Interviewer: The target is a NIF system FeS cluster assembly NifU N-terminal domain-containing protein from Gemmatimonadota.

Target sequence: MSTPYGPIVIEHFRHPHNQGALPNATISQEGANPLCGDRVRIQLLLDGDVVRDARFTANACAICVASASMLTDLVRNAPLDEVETLLVDDILRSLDARIPQMRMNCIRLPLTVMHAAVHLHRRAMEEGA

Starting binder: PSKEEYYWEDLRENQKEEFSKEEMAALKKVYDENVDLVKAVKSEDEAEDVLWMIVDKFLRAEQ

The two are predicted to dock like this:
């Protein structure tokens, strides 16, 4: 049985990258998993269509925090087109993580919030374009 | 071996390279505090979920 947390997950939980507020954020989006109470806020600073900076705050399980930490690393300096194509598998590979099916929502939540943030931004830009 | 002895050994083997001996002792304490949940599992999927919960409790207590 492959449990539980590998060294990359543990490192990203114990020393989260990009955790904290982003006062000059272009986008701020929050989401929650109502079944377990995990909550994540993603904040992005955009320069055109590029993510210049990404931060998160969370009250969540260890794997959710590690996912948000890795996700914000993956999107820093990335164009929004790349952010929109990120998959949960990209996060799992980067964390070198195998997650029980019952726990997959912990990995998904930060990405879901990130995708919602980009979607709302793009809708706003379409209205102004 | 009892169910709870079997699953502790499984957890210990999977985590021994990531945690120090002191951290493993602390993890064992959290495991023992939740052993009734371990005894109640009815499948490998339930066991995996309970073991993940126990390690999550241990890691969050470190913070």

Designer: Every structure and outcome here is computed by a model, with nothing measured in an assay.

Interviewer: What do L11G, D49Q and R60K do to the binder?

Designer: The predicted effect is negative, and the model cannot place the variant reliably. In the starting design, Leu11 grazes target Thr3, Asp49 forms a salt bridge with target Arg103, and Arg60 rests on target Phe13 and Cys61. Glutamine lacks the charge for that bridge and glycine may loosen helix 1, but either explanation is an inference.

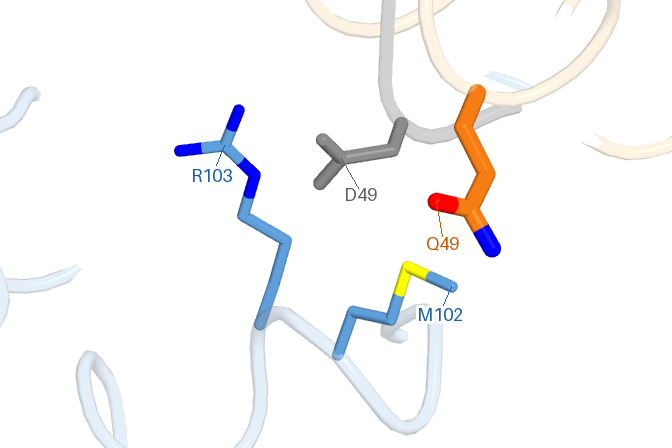
D49Q overlaid on the earlier pose near target Met102 and Arg103, with the old side chain gray, the new one orange and target residues blue. Only one of the repeated predictions is pictured each time, with dashes for its possible hydrogen bonds; the description keeps to bonds found in a majority of the models.

Interviewer: How about E44N and E48Q, in helix 3?

Designer: The predicted effect is neutral, so the starting sequence remains the working design. Position 44 loses a faint touch on target Met1, while Gln48 keeps Met1 but lets go of target Thr3 and Pro100. Neither negative charge seems essential here.

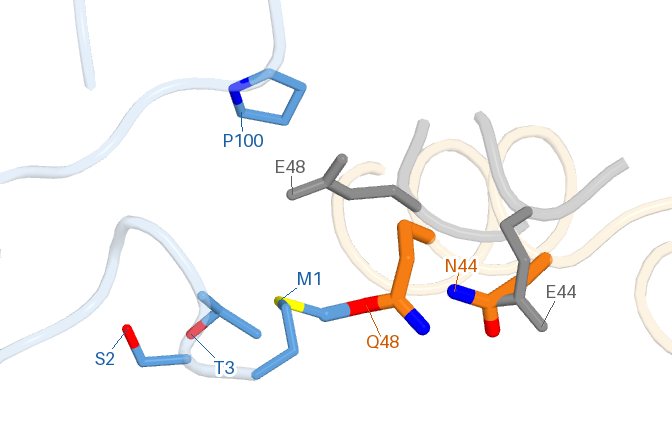
E48Q and E44N with target Met1, Ser2, Thr3 and Pro100.

Interviewer: And E48D with L59A?

Designer: That pair has a negative predicted effect and leaves the pose uncertain. Both swaps shorten side chains. Leu59 lies against target Tyr5 and Phe13, and alanine probably covers those rings poorly, though the shorter acid at 48 may also contribute.

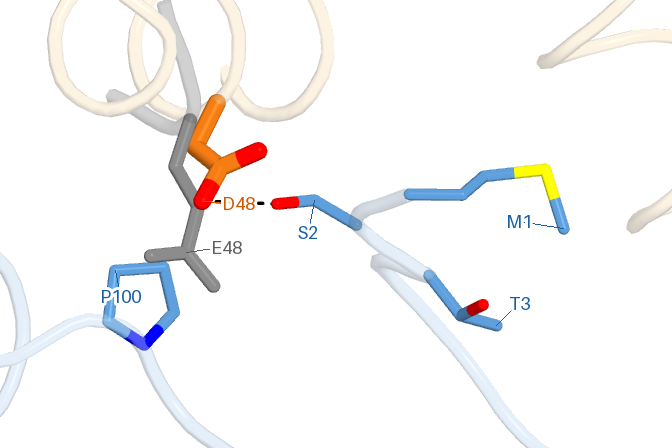
E48D beside target Met1, Ser2, Thr3 and Pro100.

Interviewer: What if L59F comes with Y7D?

Designer: The predicted effect is again negative, with no dependable pose. Binder Tyr7 only brushes target Met1. Phenylalanine keeps position 59 hydrophobic, but its rigid ring may not fit where leucine meets target Tyr5 and Phe13. The two swaps cannot be separated.

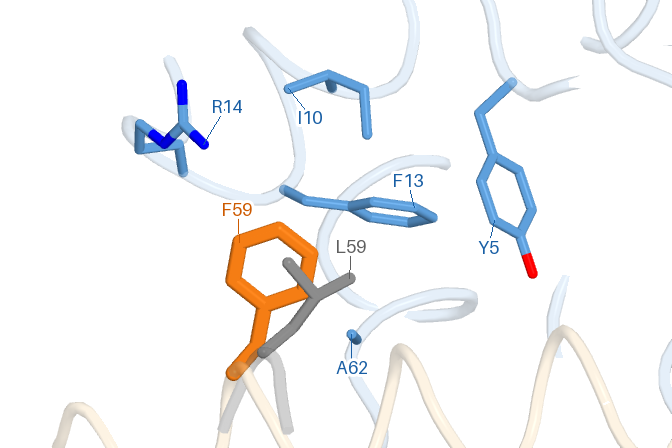
L59F among target Tyr5, Ile10, Phe13, Arg14 and Ala62.

Interviewer: What happens with W52N and M53D?

Designer: The predicted effect is strongly positive, and this becomes the working design. Trp52 spreads across target Thr3, Pro4, Tyr5, Ile63, Ile99 and Pro100. Asn52 keeps Pro4 and Tyr5 and adds a backbone hydrogen bond to Tyr5. Asp53, like the methionine, only skims target Arg103. Elsewhere, binder Gln15 reaches target Thr3, and binder Arg60 hydrogen-bonds to target Asn59. Shedding bulk may let the helix settle better, and an acid near arginine may help too.

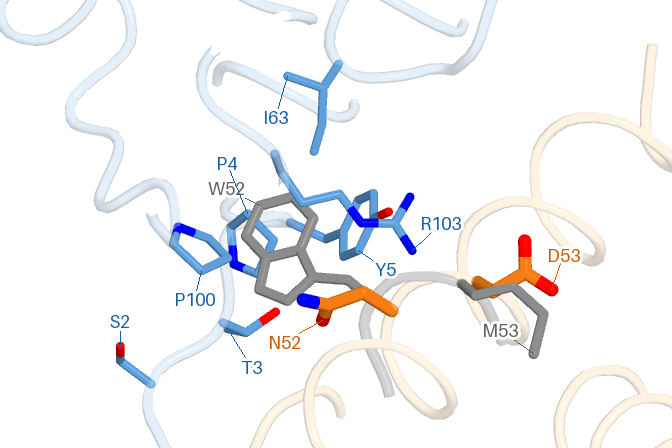
W52N and M53D with target Ser2, Thr3, Pro4, Tyr5, Ile63, Pro100 and Arg103.

Interviewer: On that background, what about N14L, D56E and R60H?

Designer: Their predicted effect is positive, and all three carry forward. Leu14 trades a hydrogen bond to the backbone of target Met1 for packing along Met1, Ser2 and Thr3. Glu56 keeps aspartate's contacts with target Cys61 and the Ala62 backbone, and its extra length allows a hydrogen bond to target Tyr5. His60 stays against target Phe13 and Cys61 without arginine's hydrogen bonds. Binder Asp53 now forms a salt bridge with target Arg103.

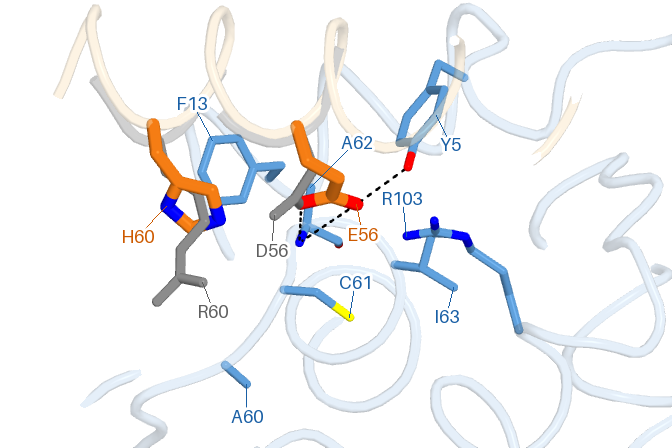
D56E and R60H with target Tyr5, Phe13, Ala60, Cys61, Ala62, Ile63 and Arg103.

Interviewer: How do F19E, A47L and E48Y fare?

Designer: They have a large negative predicted effect, and no trustworthy pose emerges. Phe19, in a binder loop, rests on target Ile10, a nonpolar partner ill suited to glutamate. The other swaps add bulk beside target Met1, which could cause crowding.

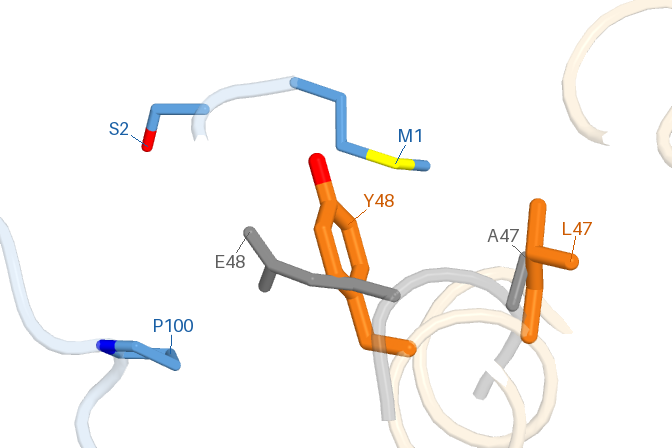
E48Y and A47L overlaid on the earlier pose near target Met1, Ser2 and Pro100.

Interviewer: What comes of D10E and E18N, in helix 1?

Designer: The predicted effect is positive, so the working design takes both. Position 10 just grazes target Met1 either way. Glu18 lies along target Gly6, Pro7 and Ile10, whereas Asn18 gives up Pro7 and hydrogen-bonds to the backbone of target Tyr5. An amide can donate a hydrogen bond where a carboxylate cannot, a plausible explanation, though the swap is not isolated.

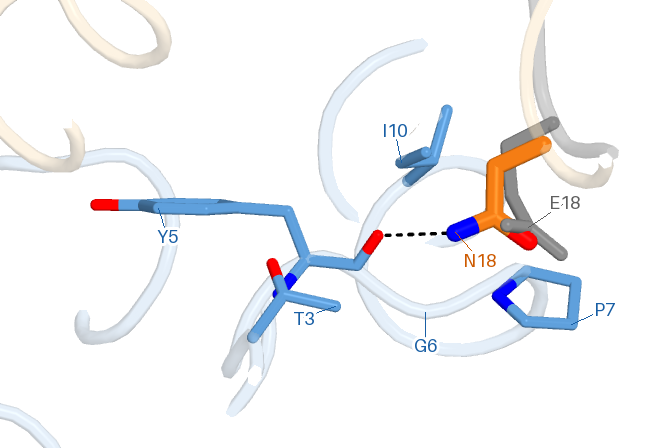
E18N beside target Thr3, Tyr5, Gly6, Pro7 and Ile10.

Interviewer: And two phenylalanines, E44F and H60F?

Designer: Here the predicted effect is strongly negative. Phe44 makes fuller contact with target Met1, and Phe60 touches target Phe13, Cys61 and Ala62. But in the working design His60 now hydrogen-bonds to the backbone of target Ala60, which phenylalanine cannot do. That loss may matter more than the added packing.

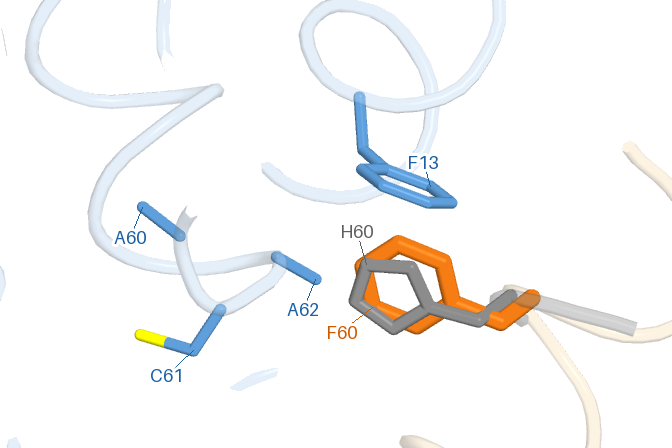
H60F with target Phe13, Ala60, Cys61 and Ala62.

Interviewer: What do L14E and E56K do?

Designer: Their predicted effect is large and negative, and the binder's placement becomes unclear. Glutamate puts a charge where Leu14 covers the start of the target chain. Lysine reverses the charge at 56 and cannot accept a hydrogen bond from the backbone of target Ala62. Either could be responsible.

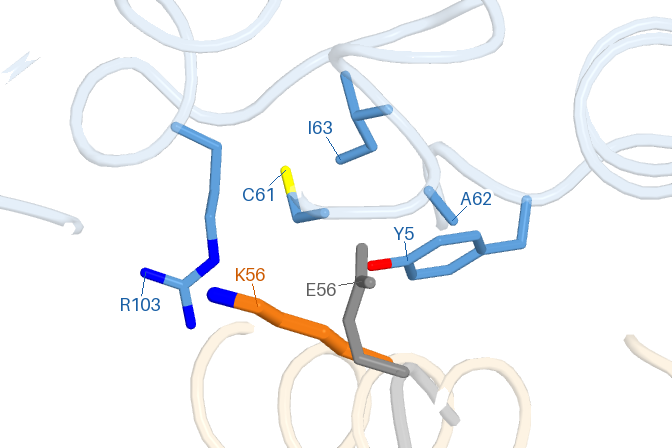
E56K among target Tyr5, Cys61, Ala62, Ile63 and Arg103.

Interviewer: How about E48K with L59Q?

Designer: The predicted effect is sharply negative, without a credible pose. Glu48 touches only target Met1 at this stage, while Leu59 lies against target Tyr5 and Phe13. Polar glutamine probably suits those rings less well, but the charge reversal at 48 could also count.

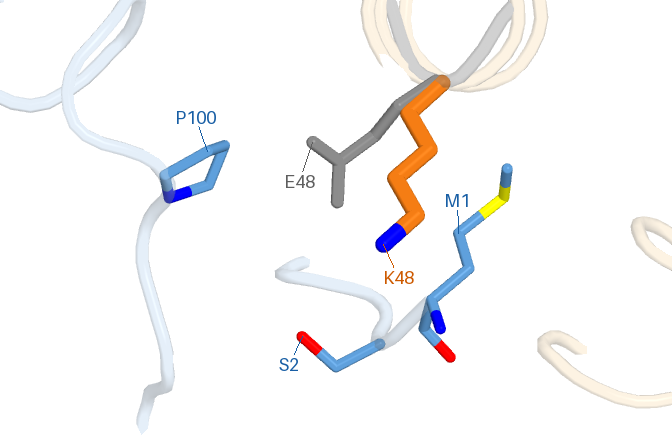
E48K overlaid on the earlier pose near target Met1, Ser2 and Pro100.

Interviewer: And F19V with D53L?

Designer: A large negative predicted effect follows. The smaller Val19 hardly reaches target Ile10, and Leu53 loses the salt bridge to target Arg103. Binder Asp49 loses its own bonds to that arginine too. Binder Glu56 picks up a bridge to it and binder Leu59 reaches Ile10, apparently without compensating.

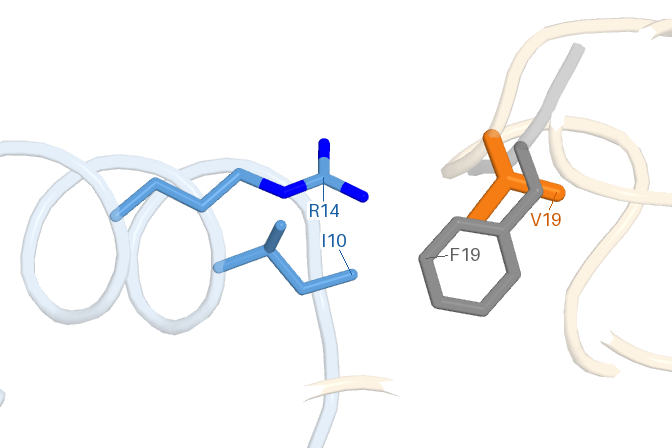
F19V beside target Ile10 and Arg14.

Interviewer: What about L14F, E48D and V55L?

Designer: Together their predicted effect is strongly negative. Phe14 keeps target Met1 and Thr3 but loses Ser2, whose backbone now bonds to binder Asp48. Leu55 touches target Tyr5, as valine does. Meanwhile, binder Gln15 and Asn18 lose their hydrogen bonds to target Thr3 and Tyr5. The larger side chains may shift helix 1, and new contacts around Met1 do not seem to repay that.

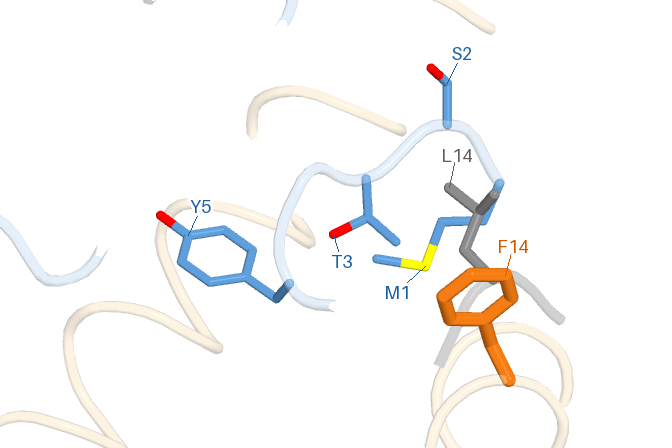
L14F with target Met1, Ser2, Thr3 and Tyr5.

Interviewer: How does the variant with L14Q, N52H and V55F do?

Designer: Its predicted effect is heavily negative, and the model finds no convincing arrangement. Asn52 and Val55 both sit against target Tyr5, so rings at both positions may crowd it. Glutamine also replaces the nonpolar surface of binder Leu14.

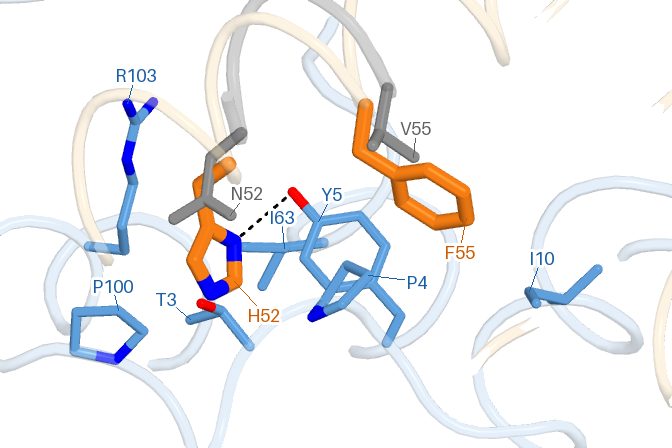
N52H and V55F with target Thr3, Pro4, Tyr5, Ile10, Ile63, Pro100 and Arg103.

Interviewer: What happens with E44L, V55E and L59K?

Designer: The predicted effect is large and negative, with the pose unresolved. Glu44 is peripheral, but Val55 and Leu59 form a hydrophobic face against target Tyr5, with Leu59 also meeting Phe13. Burying charges there is likely costly.

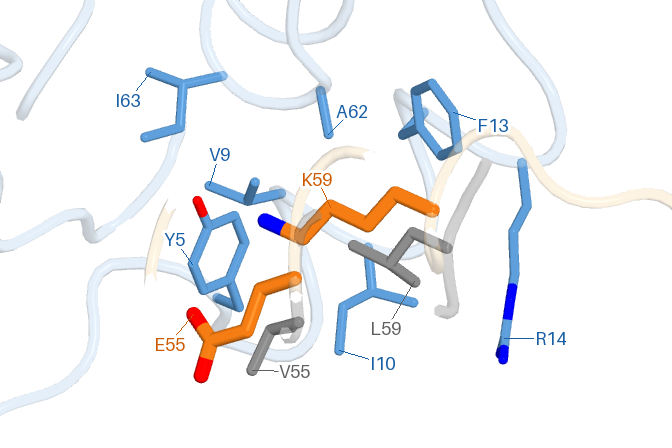
L59K and V55E overlaid on the earlier pose near target Tyr5, Val9, Ile10, Phe13, Arg14, Ala62 and Ile63.

Interviewer: And E56D with H60R, restoring the starting residues?

Designer: The predicted effect is negative. Asp56 keeps target Cys61 and the Ala62 backbone but falls short of Tyr5, and binder Asp53 loses its bridge to target Arg103. Arg60 retains the hydrogen bond to the target's Ala60 backbone. This supports Glu56 and His60 as a pair, with the contacts pointing more toward glutamate's reach.

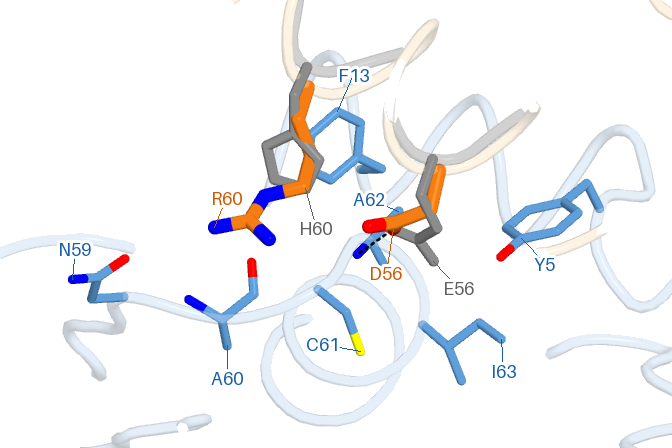
E56D and H60R with target Tyr5, Phe13, Asn59, Ala60, Cys61, Ala62 and Ile63.

Interviewer: What about Q15R with L59F?

Designer: They give a strongly negative predicted effect and no reliable pose. Gln15 hydrogen-bonds to target Thr3, and the longer, charged arginine may not fit there. Phenylalanine at binder position 59 has now appeared in two losing variants, though never alone.

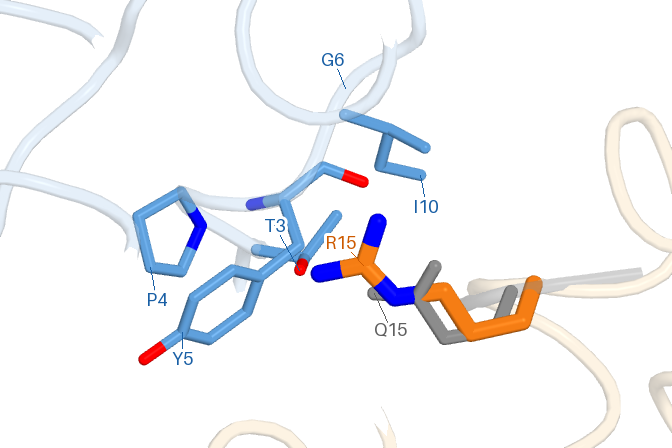
Q15R overlaid on the earlier pose near target Thr3, Pro4, Tyr5, Gly6 and Ile10.

Interviewer: And E23Y with A47M?

Designer: The predicted effect is negative by a wide margin, leaving the placement in doubt. Glu23, in helix 2, forms a salt bridge with target Arg14 that tyrosine cannot reproduce. Methionine also adds bulk where Ala47 skims target Met1.

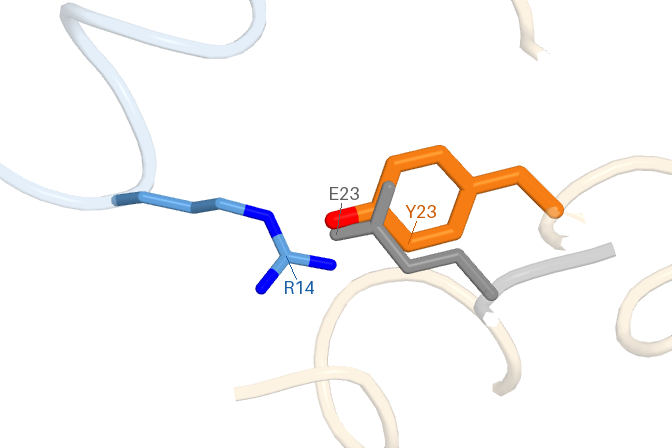
E23Y beside target Arg14.

Interviewer: Which design comes out best overall?

Designer: The working design carrying D10E, N14L, E18N, W52N, M53D, D56E and R60H. Its predicted effect relative to the start is strongly positive, and its modelled interface is confident.

Final binder: PSKEEYYWEELRELQKENFSKEEMAALKKVYDENVDLVKAVKSEDEAEDVLNDIVEKFLHAEQ

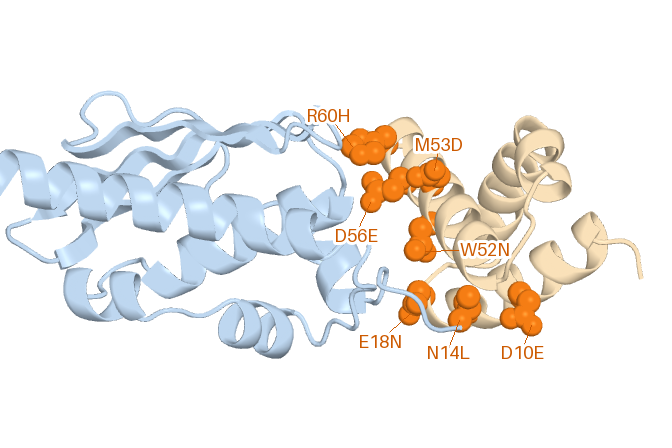
The whole final complex, with the target pale blue, the binder pale orange and the side chains that differ from the start as orange spheres.

Interviewer: So what does this target want from a binder?

Designer: The predictions favor a close fit around target Tyr5: binder Asn18 and Asn52 for backbone hydrogen bonds, Glu56 long enough to span Tyr5 and Ala62, and the modest hydrophobic side chains of Val55 and Leu59. Along the start of the target chain, they favor leucine at 14 and glutamine at 15. They also favor Phe19 against target Ile10, and His60 against target Phe13 while bonding to the Ala60 backbone. Acids suit the target's arginines, with binder Asp49 and Asp53 facing Arg103, and binder Glu23 and Glu62 facing Arg14.

They disfavor added bulk at binder positions 47, 52 and 55, charges at 14, 19, 55 or 59, and loss of the acids at 23, 49, 53 or 56. Every variant combines swaps, so these preferences are inferred, but extra contact alone does not make a design better in these predictions.